User: The target is cell division protein ZapA from Nitrososphaerota: MVTQSITVNGRNYTIILSEQTTMLVTRLRRLYNASYGDVESFDEISGAISSTINELRKHSINPEPREDDLDGVIQALLKLFEKKDANKS

The starting nanobody, numbered sequentially rather than by an antibody scheme, is: QVQLQESGGGLVQAGGSLRLSCVASGREMGFVFNVWFRQAPGKERKFVAAIVSQQFDQAESVKGRFTISRDNAKNTVHLQMNSLKPEDTAVYYCHSTDFWSFRYYWGKGTQVTVSS

Backbone model:
Amino acid sequence: MVTQSITVNGRNYTIILSEQTTMLVTRLRRLYNASYGDVESFDEISGAISSTINELRKHSINPEPREDDLDGVIQALLKLFEKKDANKS
Amino acid sequence: QVQLQESGGGLVQAGGSLRLSCVASGREMGFVFNVWFRQAPGKERKFVAAIVSQQFDQAESVKGRFTISRDNAKNTVHLQMNSLKPEDTAVYYCHSTDFWSFRYYWGKGTQVTVSS
């Protein structure tokens, strides 16, 4: 099991670097970049973002993040996979 | 229970600026997705700008003129509107999704009127 440690607000979290985590982070990045046209599209996209974050909380981050750390942990996750994408060329 | 309150609307001449604020009260929300929509009379609500984790996007019609930002310490999101045009006249609505509670909220709206 491949893992990566991160620190958010002085607390340590272990990120599980599985294929599933990679897929969830990729999906989250795409949803963050989605264009919003109307209320129905926004509600659907917002719901998908929430579901994706919930899956990451449950399956990819140990221990489960505290409420006040969740944003920082998700940002760290996105940054970890940003460097992977930058090397693809 | 979270309540959203918009402020900062009003009457302004074309070319002017306004800064809208949306304050969430009730509980502090640490990870939120904030969106501004606007609705002209008789028209559907349309997207203006969104922000999450310091990443933002905006509608093409307001690109370069409007800036969305969030102050996490005050649980407040702002919409800075510059170079206003009469076609920007609308009720502006704040929407907030709290990713911790999986709930979302709408504000009541604030009127922006841009005169020529």

All structures and binding outcomes here are computed, not measured.

What does F31→D do in the binder's CDR1?

Model: F31 rests against target I53, L70, D71 and I74. The mutation is predicted to impair binding severely, with no reliable pose. Aspartate probably suits neither the hydrophobic patch nor the negative charge of target D71.

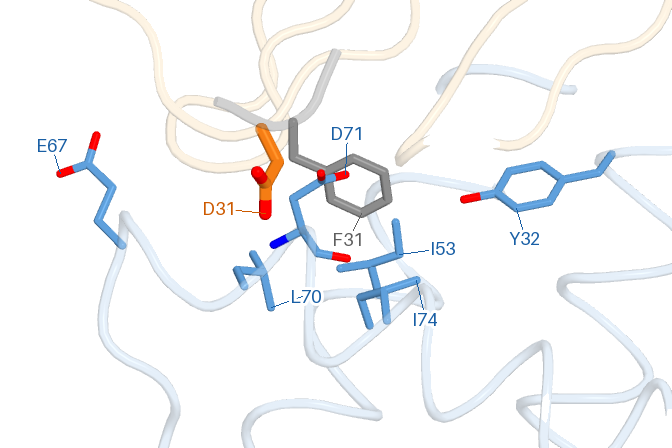
F31→D, with the old side chain gray, the new one orange, and target Y32, I53, E67, L70, D71 and I74 blue. In every panel, a dashed line is a polar contact in that particular model; the discussion ignores those that don't recur across predictions.

User: What about V52→Y with W100→H?

Model: V52 touches target Y32, while W100 lies against target R57, R66, E67 and L70 and hydrogen-bonds to E67. The pair is computed to be strongly unfavorable. No dependable complex emerges, and either mutation could be responsible.

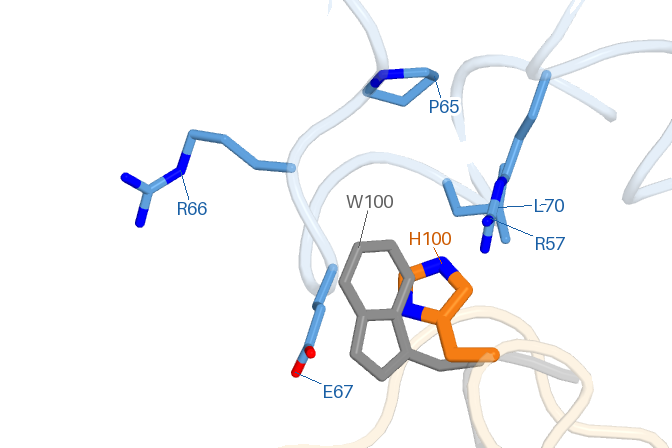
W100→H beside target R57, R66, E67 and L70.

User: And H95→L with F102→Q?

Model: In CDR3, H95 contacts target F42, and F102 contacts target S50 and N54. This mutant is predicted to impair binding greatly. Its placement is too uncertain to show why.

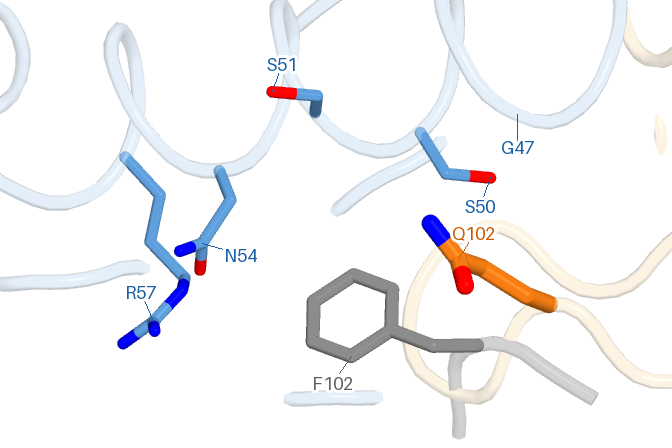
F102→Q near target S50, N54 and R57.

User: How does F31→E fare with Q55→L?

Model: F31 covers the target patch around I53 and L70, whereas Q55 only grazes target Y32 and L78. The combination is computed to be very unfavorable, without a trustworthy pose. Given the aspartate result, the acid at binder position 31 is the likelier cause.

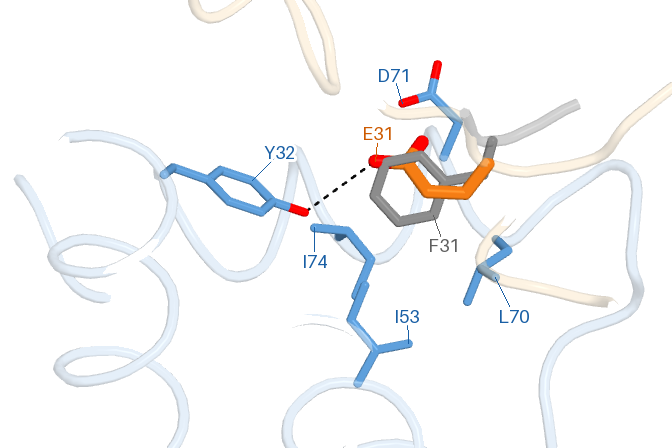
F31→E among target I53, L70, D71 and I74.

User: What happens with F33→Y and S53→W?

Model: F33 in CDR1 meets target Y36, F42, S46 and I49. S53 in CDR2 hydrogen-bonds to target D71 and touches Q75. Together the mutations are predicted to impair binding sharply, leaving no clear pose. Crowding is plausible, but their effects cannot be separated.

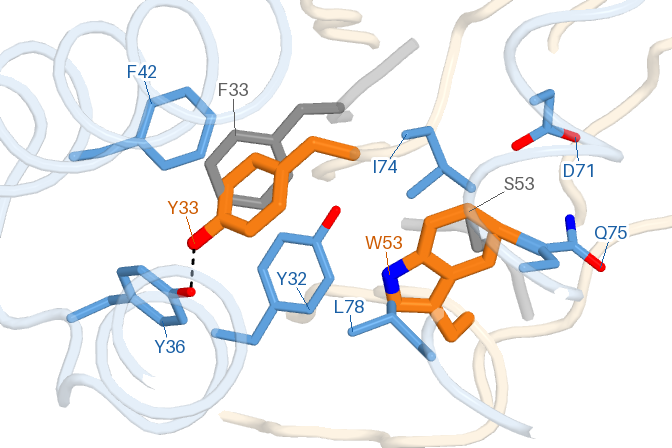
F33→Y and S53→W with target Y36, F42, D71 and Q75.

User: And S53→A alone?

Model: This removes the hydroxyl from the serine that bonds to target D71. It is computed to be strongly unfavorable, and the binder cannot be placed reliably. That suggests the hydrogen bond matters.

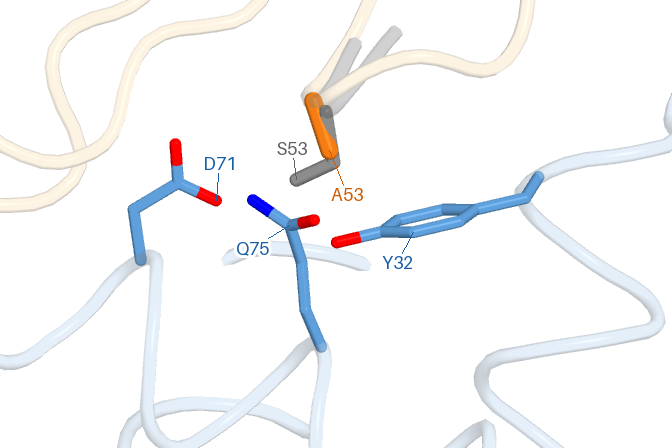
S53→A, laid onto the earlier design's pose, near target Y32, D71 and Q75.

User: What about S53→Y?

Model: The serine beside target D71 and Q75 becomes a large aromatic residue. This is predicted to impair binding severely, again without a credible pose. A hydroxyl alone seems insufficient, perhaps because tyrosine holds it too far out.

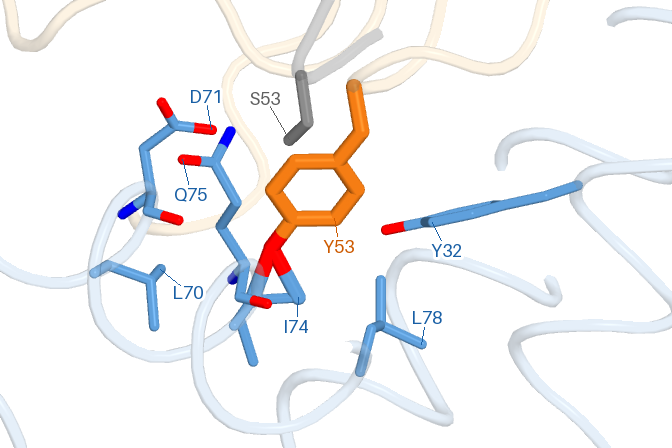
S53→Y beside target D71, I74, Q75 and L78.

User: What does F102→N do?

Model: In the starting design, still the running best, F102 leans on target S50 and N54. The mutation is predicted to improve binding and is carried forward. N102 hydrogen-bonds to target S50, so a small amide may suit this polar helix surface better. Elsewhere, binder F47 gains packing and a backbone hydrogen bond with target G37, although binder E44 approaches the like-charged target D38.

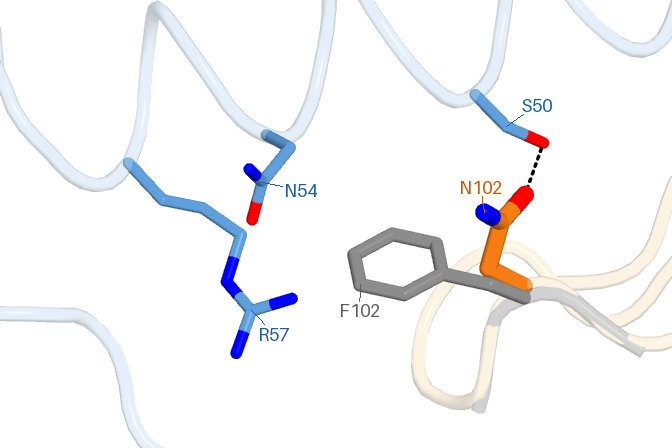
F102→N with target S50, N54 and R57.

User: How about F99→L?

Model: F99 in CDR3 sits on target I49, S50 and I53. The mutation is computed to be roughly neutral, so the running best keeps F99. Leucine reaches the same residues, suggesting the ring is dispensable. Binder A50 gains contact with target Y36, while binder F47 loses its interactions with target G37.

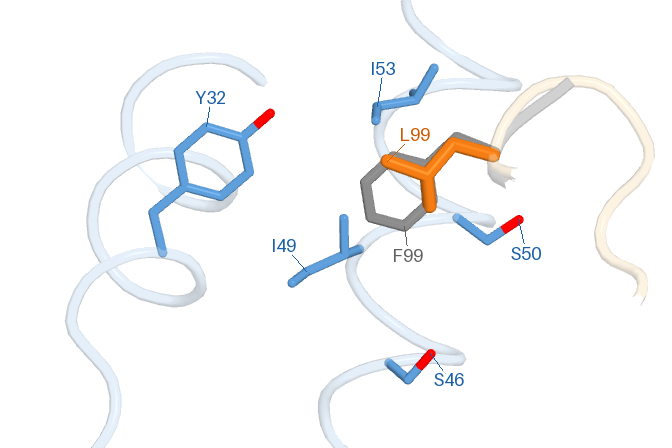
F99→L against target I49, S50 and I53.

User: And F33→W with T97→V?

Model: F33 now touches target F42, S46 and I49, and T97 in CDR3 hydrogen-bonds to target S46. The pair is computed to be favorable and joins F102→N in the running best. W33 additionally reaches target Y36 and I45, V97 nestles against target F42 and S46, and binder Y104 now bonds to that serine. Fuller hydrophobic packing may explain the gain, though neither mutation can be credited alone.

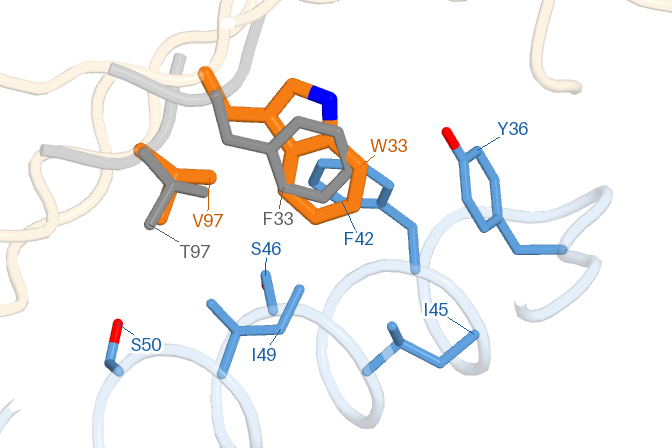
F33→W and T97→V among target Y36, F42, I45, S46 and I49.

User: What about F31→D with H95→F?

Model: F31 still contacts target I53, L70, D71 and I74, and H95 touches target F42. This mutant is predicted to impair binding greatly and has no reliable pose. The earlier F31→D result suggests that mutation could suffice, leaving the effect of H95→F unknown.

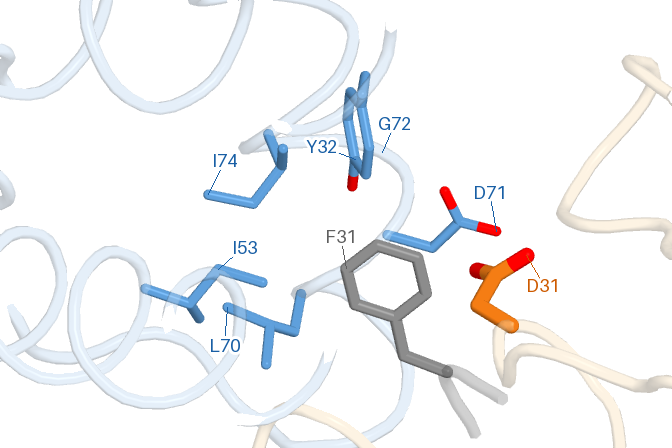
F31→D, laid onto the earlier design's pose, near target I53, L70, D71 and I74.

User: What does F99→L do in the current running best?

Model: F99 again rests on target I49, S50 and I53. Here the mutation is predicted to improve binding, and it is kept. L99 retains those contacts, and its backbone hydrogen-bonds to target S50. Binder H95 gains a bond to target D43, and binder N102 settles against target S50. Since the same mutation is neutral before W33 and V97 arrive, its benefit probably depends on how that pair seats the loop.

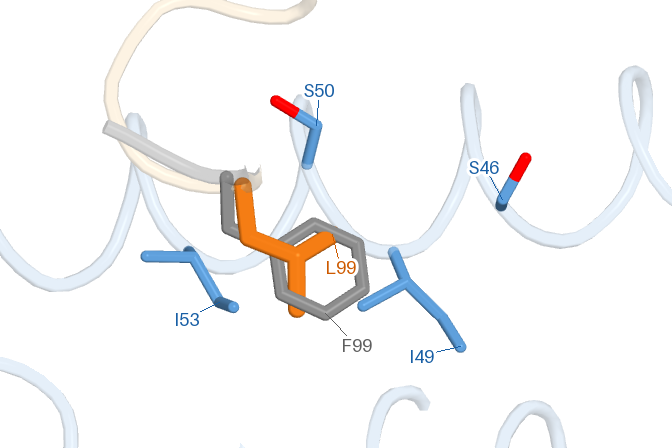
F99→L beside target S46, I49, S50 and I53.

User: How do V97→N and Y104→G fare?

Model: V97 contacts target F42 and S46. Y104 in CDR3 lies against target D43 and hydrogen-bonds to target S46 and the backbones of D43 and G47. The pair is computed to be strongly unfavorable. N97 bonds to target S46, but G104 makes no stable contact, and binder H95 loses its bond to target D43. Losing the tyrosine's network, the valine's packing or both likely outweighs the new bonding.

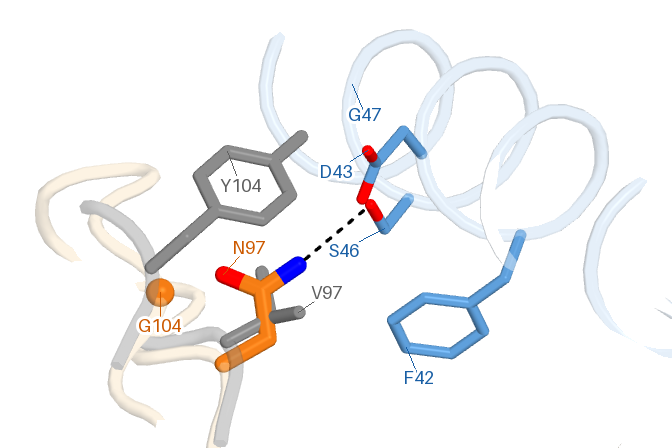
V97→N and Y104→G with target F42, D43, S46 and G47.

User: And L99→V?

Model: L99 spans target I49, S50 and I53. Shortening it is predicted to impair binding severely. V99 loses target I49 and the backbone bond to S50, while binder F31 loses target I74. Valine apparently lacks the reach of leucine or phenylalanine.

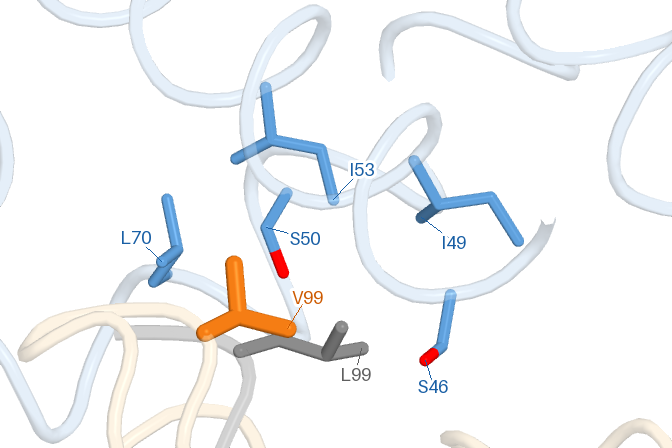
L99→V near target I49, S50 and I53.

User: What about D57→N?

Model: Binder D57, in CDR2, only brushes target Y36. The mutation is computed to be unfavorable. N57 makes glancing contact with target Y32, A34 and Y36, which does not explain the decline.

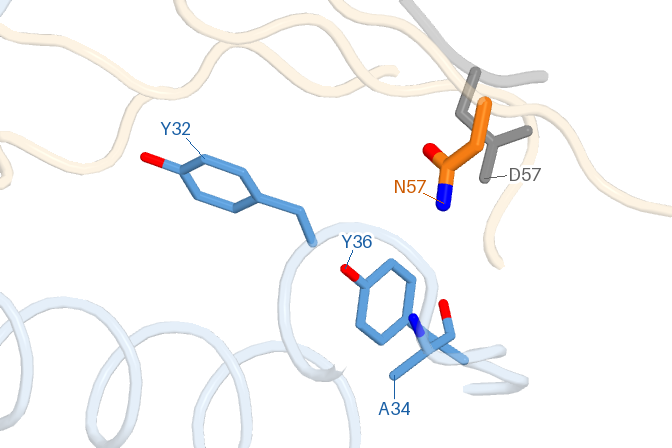
D57→N beside target Y32, A34 and Y36.

User: What does M29→Y do?

Model: M29 in CDR1 has only marginal contact with target E67. The mutation is predicted to impair binding greatly. Y29 presses against target E67, and binder G30 loses its backbone hydrogen bond to that residue. The ring may displace the loop.

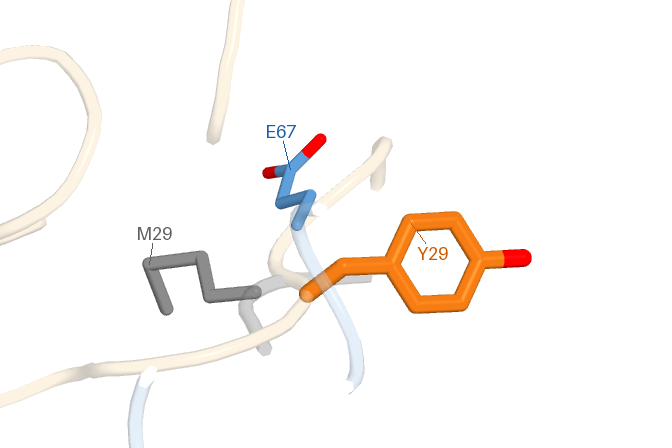
M29→Y next to target E67.

User: And W100→T with Y104→K?

Model: W100 covers target R57, R66, E67 and L70, with a backbone bond to R57, while Y104 bonds to target D43, S46 and G47. The pair is computed to be unfavorable. T100 merely skims the surface, K104 keeps only packing against target D43, and binder R27 and G30 lose their links to target E67. Both mutations shed contacts, so both may contribute.

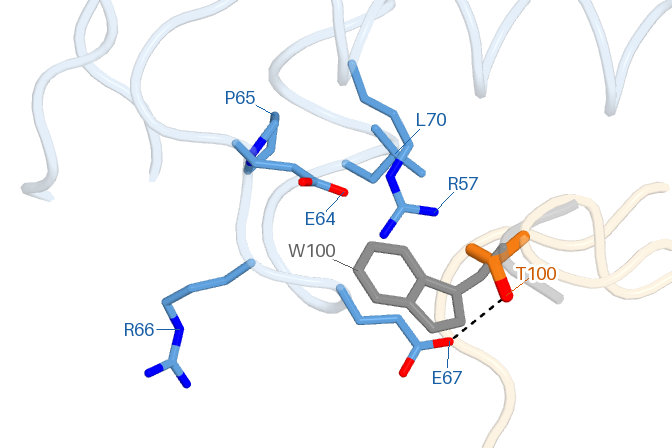
W100→T near target R57, R66, E67 and L70.

User: Which design is best overall?

Model: The mutant combining F33→W, T97→V, F99→L and F102→N is predicted to improve binding greatly over the start, with a confidently modelled interface.

Its sequence is: QVQLQESGGGLVQAGGSLRLSCVASGREMGFVWNVWFRQAPGKERKFVAAIVSQQFDQAESVKGRFTISRDNAKNTVHLQMNSLKPEDTAVYYCHSVDLWSNRYYWGKGTQVTVSS

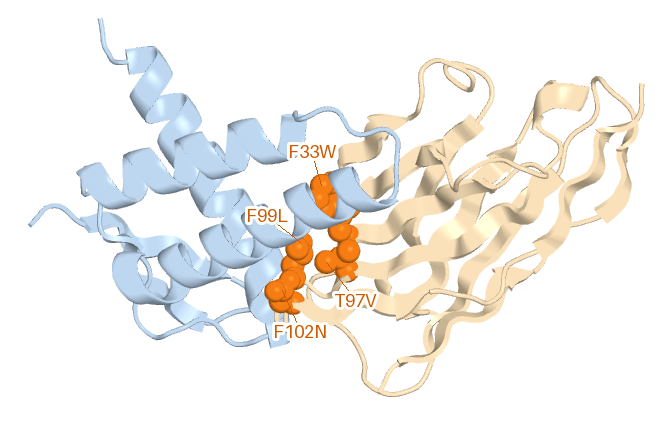
The whole final complex, with the target pale blue, the binder pale orange and side chains that differ from the start as orange spheres.

User: What does this target want from a binder?

Model: The predictions favor hydrophobic side chains along the target's helices: binder F31 on target I53, L70 and I74, binder W33 and V97 together around target F42, and, alongside that pair, binder L99 reaching target I49. Binder W100 covers target R57 and R66, while framework F37, R45 and W106 surround target V39.

They also favor well-placed polar groups: a small serine at binder 53 for target D71 and Q75, asparagine at binder 102 beside target S50, and binder H95 and Y104 bonding around target D43. Binder R27 and the G30 backbone hold target E67.

They disfavor an acid at binder position 31, alanine or a bulky ring at 53, valine at 99, tyrosine at 29 and asparagine at 57. Replacing binder H95, W100 or Y104 also looks risky, though that evidence comes only from paired mutations.